Designing a Small Helical Binder for a TerB Family Tellurite Resistance Protein

The most distinctive residue at this binding site was a tyrosine, the only one there, with an aromatic ring that can pack and a hydroxyl that can hydrogen bond. Around it lay leucines, isoleucine, valine and phenylalanine, and toward the edges came lysines and many glutamates. The target was a TerB family tellurite resistance protein, and the sequence below may be one domain of it. The binder was a helical minibinder of 94 residues. Every structure and every outcome described here is a structure prediction model's opinion of the interface; none was measured in a laboratory. Swaps were tried in turn, each on the best design so far, which we call the parent.

Target sequence: MEEKQKLLIQLVMELGKFFMTCDGDVDNREVKFIQDYTIQLVKQGVVTEEQLQVIKTTIAENLTIDYLIAQTNNLLTYATEEERESLLSELSSFIQHVIMADEVIHPKEDEYYKKWKNAITL

Starting binder sequence: SREKEAKKIVKKLLKELKKVRKKYEDFDDEKIEKFFDNLEKFLKDFRDNADELGYQMAIIIFAHFAFKAEDLDPQLKLDLRDIRRRFSKFAAEQ

Co-folded model of the target and the binder:
């Protein structure tokens, strides 16, 4: 499996987990998201079940925004200039969707998103 | 409705995808053939089940297809660029 593919899977799971749990565990959004995403990855032939289980062992238990910035930058080193713009747009849209899901912008989530976006722009 | 708009855009994208697929017929490569089968199936699943699948999930899954396309043939990723852009724009606007 290409390293870029593995890194995107890992990053999406970690971003989802972080932003869905960073201001408290109000509903099991993180668990449902991970289940739905992993089902689609296998269903669509992106990974095998065995590859997915290996990737799951790489998910950090203690997520910080600085770690996530580093992981995003690492993924971007495998991307062309055009692909970087697409990935950043798609990841930004994903994070914003997560933050906006309960129609209330929690200040901590907004602060983390702004830090993430500022650190990976150019 | 969003379901009707999804059917409209997917019909157009599947037509364009068939044109791209024709460029690769002579490769006689089972991995490339399976890639096109899987991407066509994904677009049909999105057409029929977009609300259940989720629009943001669909954007991310298409990105995984683009990565797989590059692994198979860098030109294939380039040939899919417009399809990815149109799909992502539609899904993001929902």
């Amino acid at each position: 499996m290409e390293e870029k593919q593995k890194l995107l899977i890992q990053l999406v799971m970690e971003l989802g987990k972080f932003f869905m749990t960073c201001d408290g565990d109000v509903d099991n959004r993180e668990v449902k998201f991970i289940q739905d995403y992993t089902i689609q990855l296998v269903k669509q032939g992106v990974v095998t079940e065995e590859q997915l289980q290996v990737i799951k062992t790489t998910i950090a238990e203690n997520l910080t925004i600085d770690y996530l910035i580093a992981q995003t930058n690492n993924l971007l080193t495998y991307a062309t200039e055009e692909e970087r713009e697409s990935l950043l747009s798609e990841l930004s849209s994903f994070i914003q969707h997560v933050i906006m899901a309960d129609e209330v912008i929690h200040p901590k989530e907004d602060e983390y998103y702004k830090k993430w976006k500022n650190a990976i722009t150019l | 409705s969003r379901e009707k708009e999804a059917k409209k855009i997917v019909k157009k994208l599947l037509k364009e995808l068939k044109k791209v697929r024709k460029k690769y017929e002579d490769f006689d490569d089972e991995k490339i053939e399976k890639f096109f089968d899987n991407l066509e199936k994904f677009l049909k699943d999105f057409r029929d089940n977009a609300d259940e699948l989720g629009y943001q999930m669909a954007i991310i899954i298409f990105a995984h297809f683009a990565f797989k396309a590059e692994d198979l043939d860098p030109q294939l990723k380039l040939d899919l660029r417009d399809i990815r852009r149109r799909f992502s724009k539609f899904a993001a606007e929902q």

The tyrosine is Tyr37 of the target. In the starting model, the binder's third helix lay across it, with Met57, Ile60, Ile61 and His64 all in contact. Ile60 also reached the target's Val12 and Phe94, and farther along the helix Phe67 packed among Lys4, Gln5, Leu8, Glu83 and Leu87. Charged pairs ringed this core. The binder's Asp45 met the target's Lys43, Glu70 met Lys4, Lys77 met Glu83, Arg81 met Glu82, and Arg84 met Glu90.

The first variant carried R84E, on the binder's fourth helix. There was reason to expect that this swap makes binding to the target much weaker. In the parent, Arg84 formed a salt bridge with the target's Glu90. Glu84 still touched Glu90, but now with a like charge beside it, and repulsion in place of attraction is the likely reason for the drop. The binder's Arg81 also lost its salt bridge with Glu82, and Ile61 its packing on Gln44. The parent was kept.

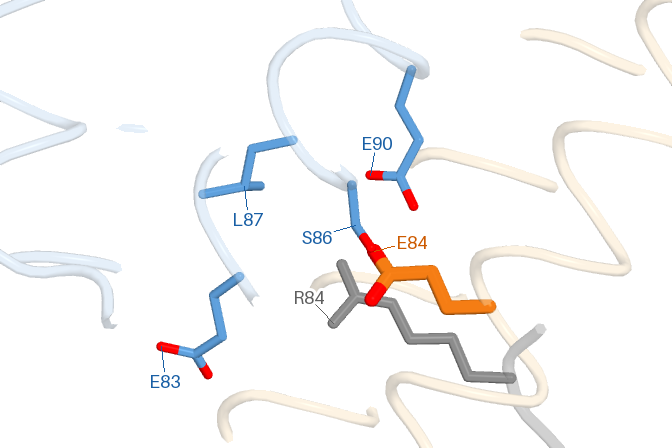
Close-up of R84E, with the old side chain in gray, the new one in orange and the target's Glu83, Ser86, Leu87 and Glu90 in blue. Only one of the repeated predictions is pictured each time, with dashes for its possible hydrogen bonds; the text goes by what most predictions agree on, which may be fewer bonds.

The next variant paired Q56N with I60T, both on the third helix. Its predicted affinity showed a large loss, and the parent stayed. Gln56 had hydrogen bonded to the target's Ser93 and packed on Ser93 and His97; Asn56 packed on Ser93 and hydrogen bonded to His97. Ile60 had packed on Val12, Tyr37 and Phe94, whereas Thr60 kept only Tyr37. The binder's His64 also lost contacts with Gln5 and Tyr37. A smaller, more polar side chain at 60 probably suited its nonpolar neighbors poorly, though this variant alone could not divide the blame.

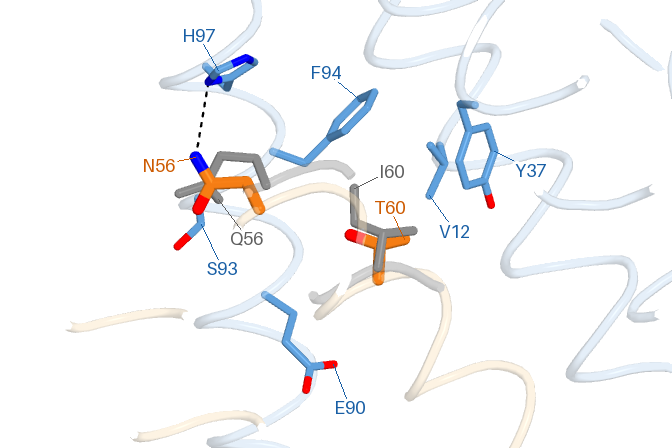
Close-up of I60T and Q56N, with the target's Val12, Tyr37, Glu90, Ser93, Phe94 and His97.

H64F came next, in the middle of the third helix. Versus the parent, this variant was probably much the weaker binder, so it was not carried forward. His64 had hydrogen bonded to the target's Gln5 and Tyr37 and packed on Gln5, Leu8, Ile9, Tyr37, Leu41 and Val46. Phe64 packed only on Gln5, Ile9 and Val46. The ring was nonpolar, as were many of its neighbors, so its larger size may have been the trouble. Ile61 lost its packing on Tyr37 as well.

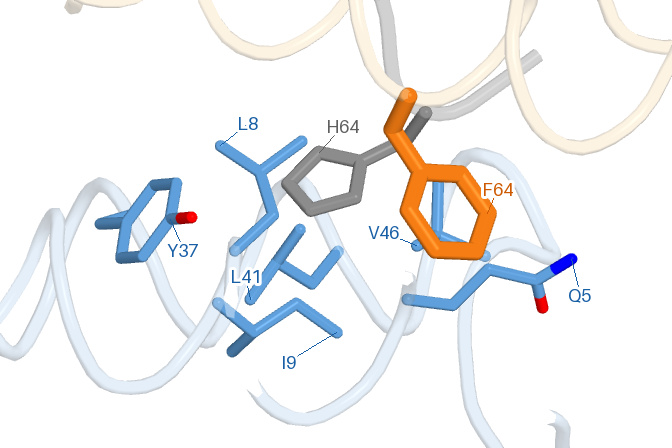
Close-up of H64F, with the target's Gln5, Leu8, Ile9, Tyr37, Leu41 and Val46.

I60R returned to the third helix position facing Val12, Tyr37 and Phe94. It seemed, by prediction, that this variant bound the target far less strongly than the parent, which stayed in place. Ile60 had packed on all three of those target residues, while the model could not settle on a placement for Arg60. A long, charged side chain was likely a poor match for a mostly nonpolar spot.

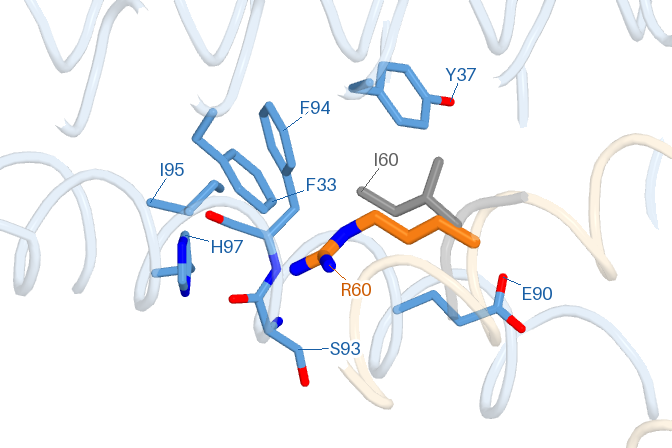
Close-up of I60R, with the target's Phe33, Tyr37, Glu90, Ser93, Phe94, Ile95 and His97.

R81A removed a charged side chain from the fourth helix. According to the prediction, it made the binder about as good as before at holding the target, and the parent was kept. Arg81 had packed on and formed a salt bridge with the target's Glu82; Ala81 made no lasting contact. Elsewhere, Gln56 gained a hydrogen bond to His97 and Ile61 lost its packing on Gln44. The salt bridge at 81 seems to have added little in the model.

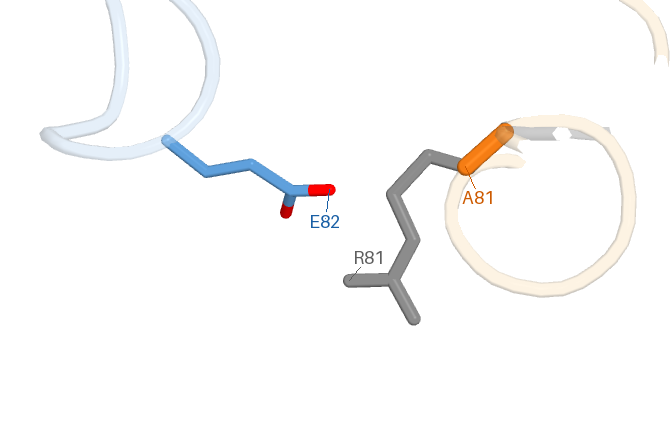
Close-up of R81A, with the target's Glu82.

A92Q lay near the end of the fourth helix. Relative to the parent, it made the design a better predicted binder of the target, and it was carried forward. Ala92 had made no lasting contact with the target. Gln92 hydrogen bonded to Ser89 and packed on Ser93. A longer, polar side chain could reach polar neighbors that alanine could not, which probably explains the gain.

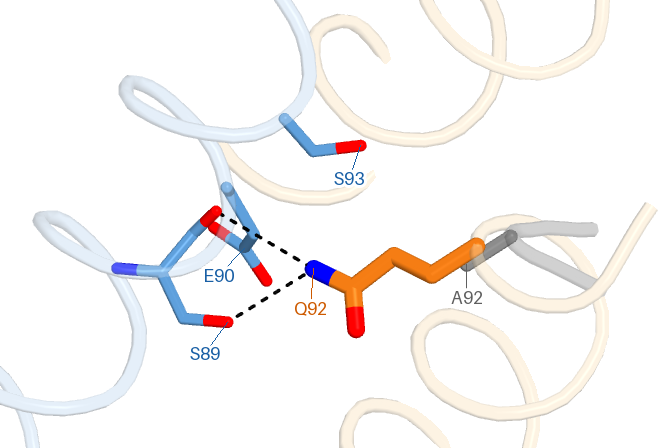
Close-up of A92Q, with the target's Ser89, Glu90 and Ser93.

The following variant put two arginines on the third helix, M57R and F65R. There was reason to expect much weaker binding, and the parent, now with Gln92, was kept. Met57 had packed on Phe33, Asp36, Tyr37 and Gln40; Arg57 kept all but Gln40. Phe65 had packed on Gln44, and Arg65 instead hydrogen bonded to that residue's backbone. Farther off, Phe42, Gln56 and Ile60 each lost a packing contact. Placing charge where nonpolar side chains had been is a plausible cause, but the two swaps were not separated.

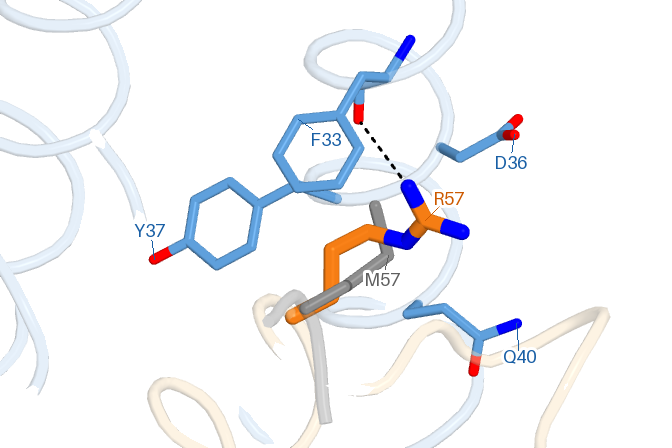
Close-up of M57R, with the target's Phe33, Asp36, Tyr37 and Gln40.

I60K was then combined with K68E, again on the third helix. The predicted affinity showed a large loss, and neither swap was kept. Ile60 had packed on the target's Val12 and Tyr37, while Lys60 packed on Phe33 and Phe94. Lys68 had hydrogen bonded to the backbone of Gly45; Glu68 made only slight contact with Gln5. Gln56 lost its contacts with Ser93, and Ile59 its packing on Glu90, though Ala63 gained packing there. Charge at 60 again looked unfavorable, as with I60R, but the share owed to K68E remained unknown.

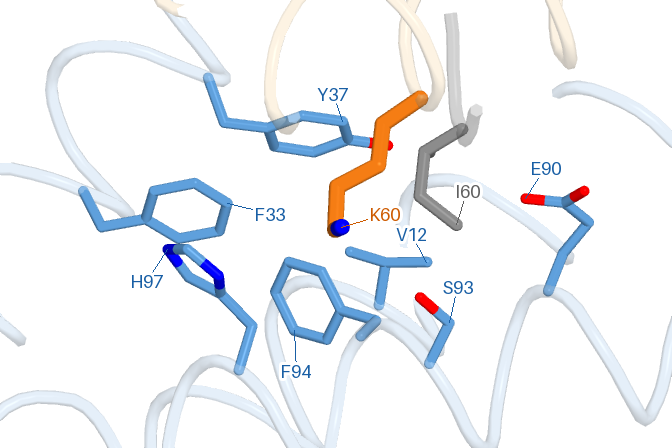
Close-up of I60K, with the target's Val12, Phe33, Tyr37, Glu90, Ser93, Phe94 and His97.

H64Y and F67Y placed two tyrosines on the third helix. Versus the parent, the variant was probably much the weaker binder, and the parent stayed. His64 had offered its hydrogen bonds and wide packing, and Phe67 had packed on the target's Lys4, Gln5, Leu8, Leu75 and Leu87. For the variant, the model gave no dependable placement of either tyrosine, so the contacts could not say which swap did the harm, or how.

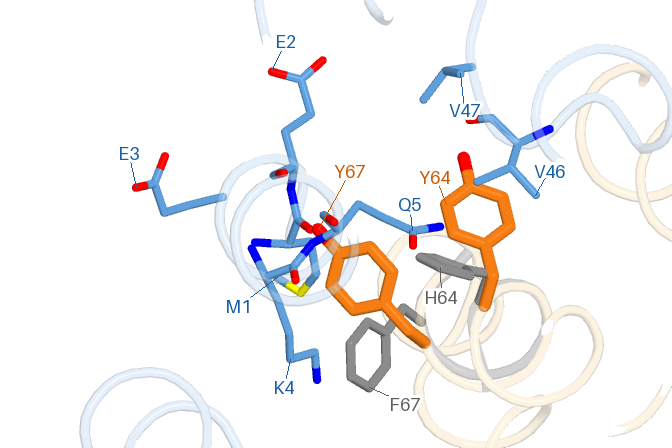
Close-up of H64Y and F67Y, with the variant laid onto the earlier design's pose and the target's Met1, Glu2, Glu3, Lys4, Gln5, Val46 and Val47.

Q56P and F67W were tried together on the same helix. By prediction, this variant seemed to bind the target less strongly than the parent, which was kept. Gln56 had hydrogen bonded to Ser93 and packed on Ser93 and His97; Pro56 packed on Phe94 and His97 with no hydrogen bond. Trp67 held every packing contact of Phe67 and added a hydrogen bond to Glu83. Met57 lost Asp36, and Gln92 lost its packing on Ser93. Losing a polar side chain at 56 may have mattered, but the pair left this open.

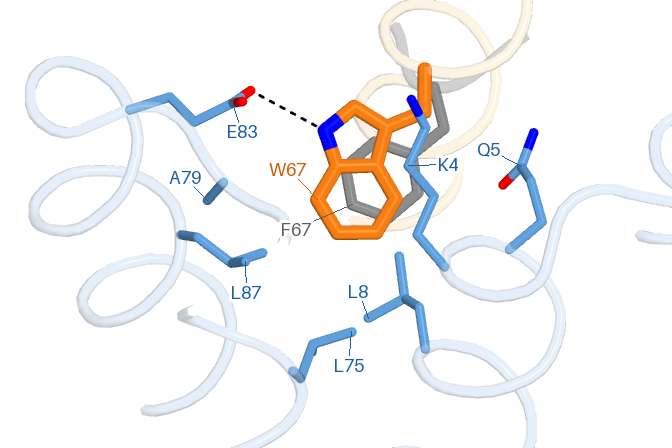
Close-up of F67W, with the target's Lys4, Gln5, Leu8, Leu75, Ala79, Glu83 and Leu87.

H64L and K68M made two third helix positions nonpolar. According to the prediction, the variant was better at holding the target, and both swaps were carried forward. Leu64 gave up the hydrogen bonds of His64 and its contacts with Tyr37 and Leu41, but still packed on Gln5, Leu8, Ile9 and Val46. Met68 traded the hydrogen bond to Gly45's backbone for packing on Val46. Phe65 also reached Val46, Lys41 hydrogen bonded to the backbone of Lys43, and Asp71 formed a salt bridge with Lys4. Met57 and Ile61 lost some packing. Nonpolar side chains meeting nonpolar neighbors probably helped, with the credit shared.

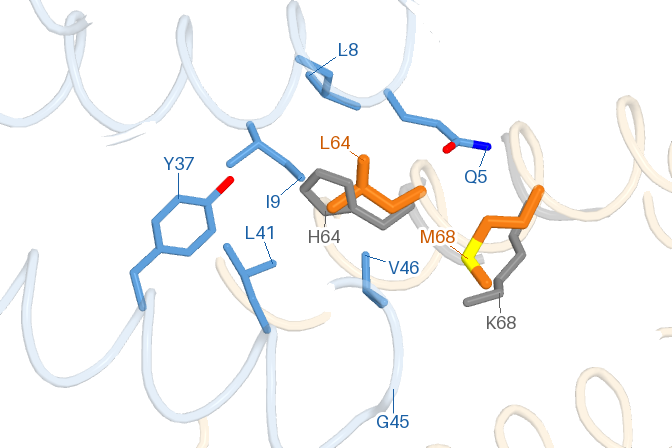
Close-up of H64L and K68M, with the target's Gln5, Leu8, Ile9, Tyr37, Leu41, Gly45 and Val46.

R84Y revisited the fourth helix. Relative to the parent, it made a poorer predicted binder of the target and was set aside. Arg84 now formed salt bridges with both Glu83 and Glu90. Tyr84 hydrogen bonded to and packed on Glu90 but had no positive charge to offer, which likely explains the loss. Arg85 gained a salt bridge with Glu82, while Lys41, Phe67 and Asp71 each lost a contact.

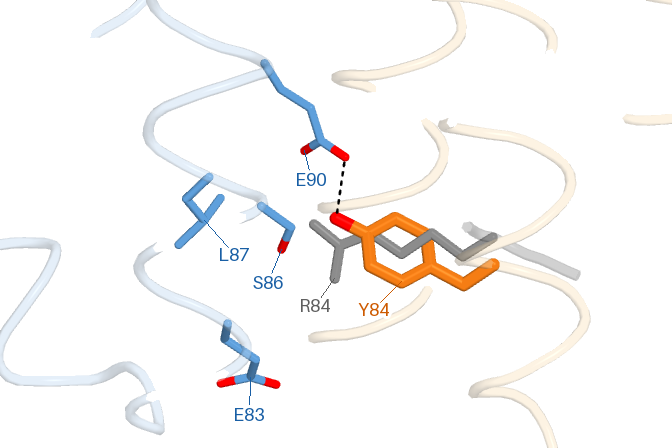
Close-up of R84Y, with the target's Glu83, Ser86, Leu87 and Glu90.

D71Y changed the far end of the third helix. There was reason to expect much weaker binding to the target, and the parent was retained. Asp71 lay close to the like charge of Glu2, but it also formed a salt bridge with Lys4 and a hydrogen bond to Gln5. Tyr71 kept only packing on Glu2. Losing the negative charge that paired with Lys4 is the probable reason. Met57 regained Phe33, while Lys41, Phe67 and Arg84 each lost a contact.

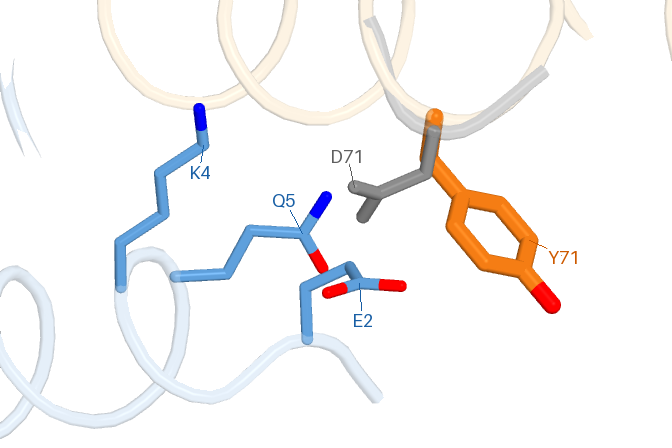
Close-up of D71Y, with the target's Glu2, Lys4 and Gln5.

D45S sat on the second helix. The predicted affinity showed a large loss, so the parent remained. Asp45 had formed a salt bridge with the target's Lys43 and a hydrogen bond to Gln44. Ser45, shorter and uncharged, made only a faint contact with Gln44, and the missing charge was probably costly. Phe67 also lost Leu87, and Arg81 its packing on Glu82.

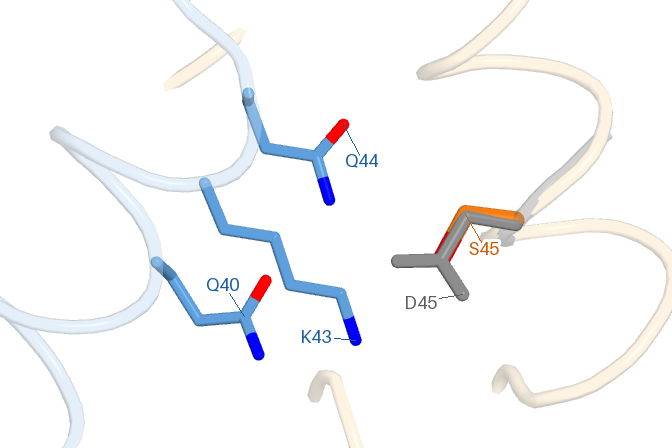
Close-up of D45S, with the target's Gln40, Lys43 and Gln44.

F67W was then tested by itself. Versus the parent, this variant was probably an equally good binder, and the parent was kept. Trp67 still packed on Lys4, Gln5, Leu8, Leu75 and Leu87, added Ala79, and replaced packing on Glu83 with a hydrogen bond. Arg84 lost its salt bridge with Glu83. One large aromatic seems to have stood in for another. This suggests that Q56P caused most of the earlier pair's loss, though the parent had changed in between.

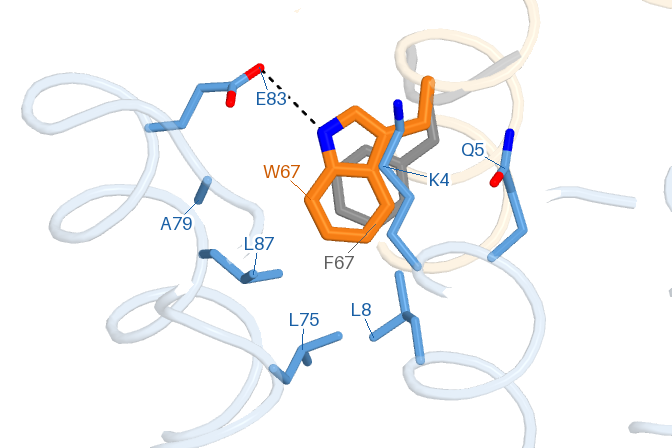
Close-up of F67W alone, with the target's Lys4, Gln5, Leu8, Leu75, Ala79, Glu83 and Leu87.

K41R and M68A joined a second helix swap to a third helix one. By prediction, the variant seemed to bind the target less strongly than the parent, which stayed. Lys41 had hydrogen bonded to the backbone of Lys43, but Arg41 only grazed Gln44. Met68 had packed on Val46, but Ala68 only grazed Gln5. Asp71 lost its salt bridge with Lys4 and its hydrogen bond to Gln5. The shorter alanine may have been too small to fill its place, but K41R could have contributed too.

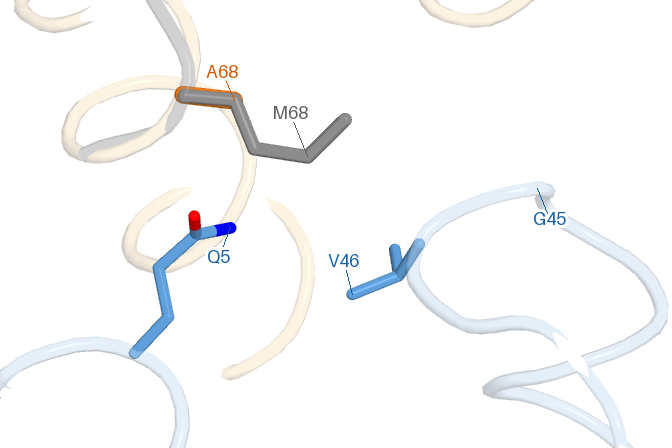
Close-up of M68A, with the target's Gln5, Gly45 and Val46.

Q56N was also tested alone. According to the prediction, it made the binder no better or worse at holding the target, so the parent was kept. Asn56 matched Gln56 in packing on Phe94 and His97 and in hydrogen bonding to His97, as might be expected of two side chains with the same amide group. Gln92 gained a hydrogen bond to Ser93, while Lys41, Phe67 and Arg81 each lost a contact. The result points to I60T as the main cause of the loss when the two were paired, again with the caution that the parent differed.

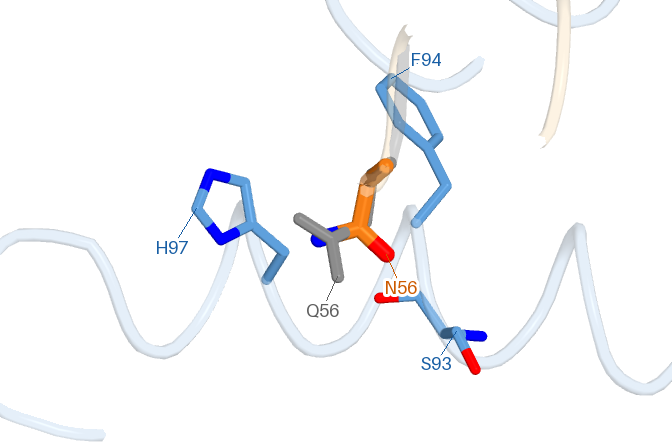
Close-up of Q56N, with the target's Ser93, Phe94 and His97.

The overall best was therefore the starting design with A92Q, H64L and K68M, predicted to bind far more strongly than the start.

Final binder sequence: SREKEAKKIVKKLLKELKKVRKKYEDFDDEKIEKFFDNLEKFLKDFRDNADELGYQMAIIIFALFAFMAEDLDPQLKLDLRDIRRRFSKFAQEQ

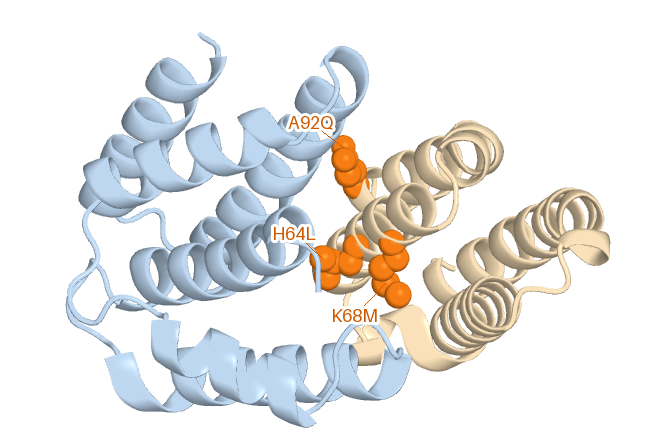
The whole final complex, with the target in pale blue, the binder in pale orange and the side chains that differ from the start as orange spheres.

What did this target want from a binder? The predictions favored a nonpolar third helix over the patch around Val12, Tyr37 and Phe94. Position 60 called for isoleucine: arginine alone was far worse, and lysine and threonine fared just as badly in pairs. Position 64 favored leucine, which came in with K68M, over the larger phenylalanine. Position 67 accepted phenylalanine or tryptophan, and tyrosine there remained doubtful. Methionine at 57 and phenylalanine at 65 were best left alone, since arginine at both was costly, and methionine at 68 appeared useful beside Val46, though it was never tested alone.

Around that core, charge had to match. The predictions favored arginine at 84 facing Glu83 and Glu90, and aspartate at 45 and 71 facing Lys43 and Lys4. Not every charged pair counted equally, since Arg81 could be lost at little predicted cost. Near Ser89, Ser93 and His97, amide side chains did well, with glutamine at 92 and either glutamine or asparagine at 56, where proline looked unwise. The things to avoid were charge in the nonpolar patch, an acid facing the target's glutamates at 84, and the loss of the aspartates that met its lysines.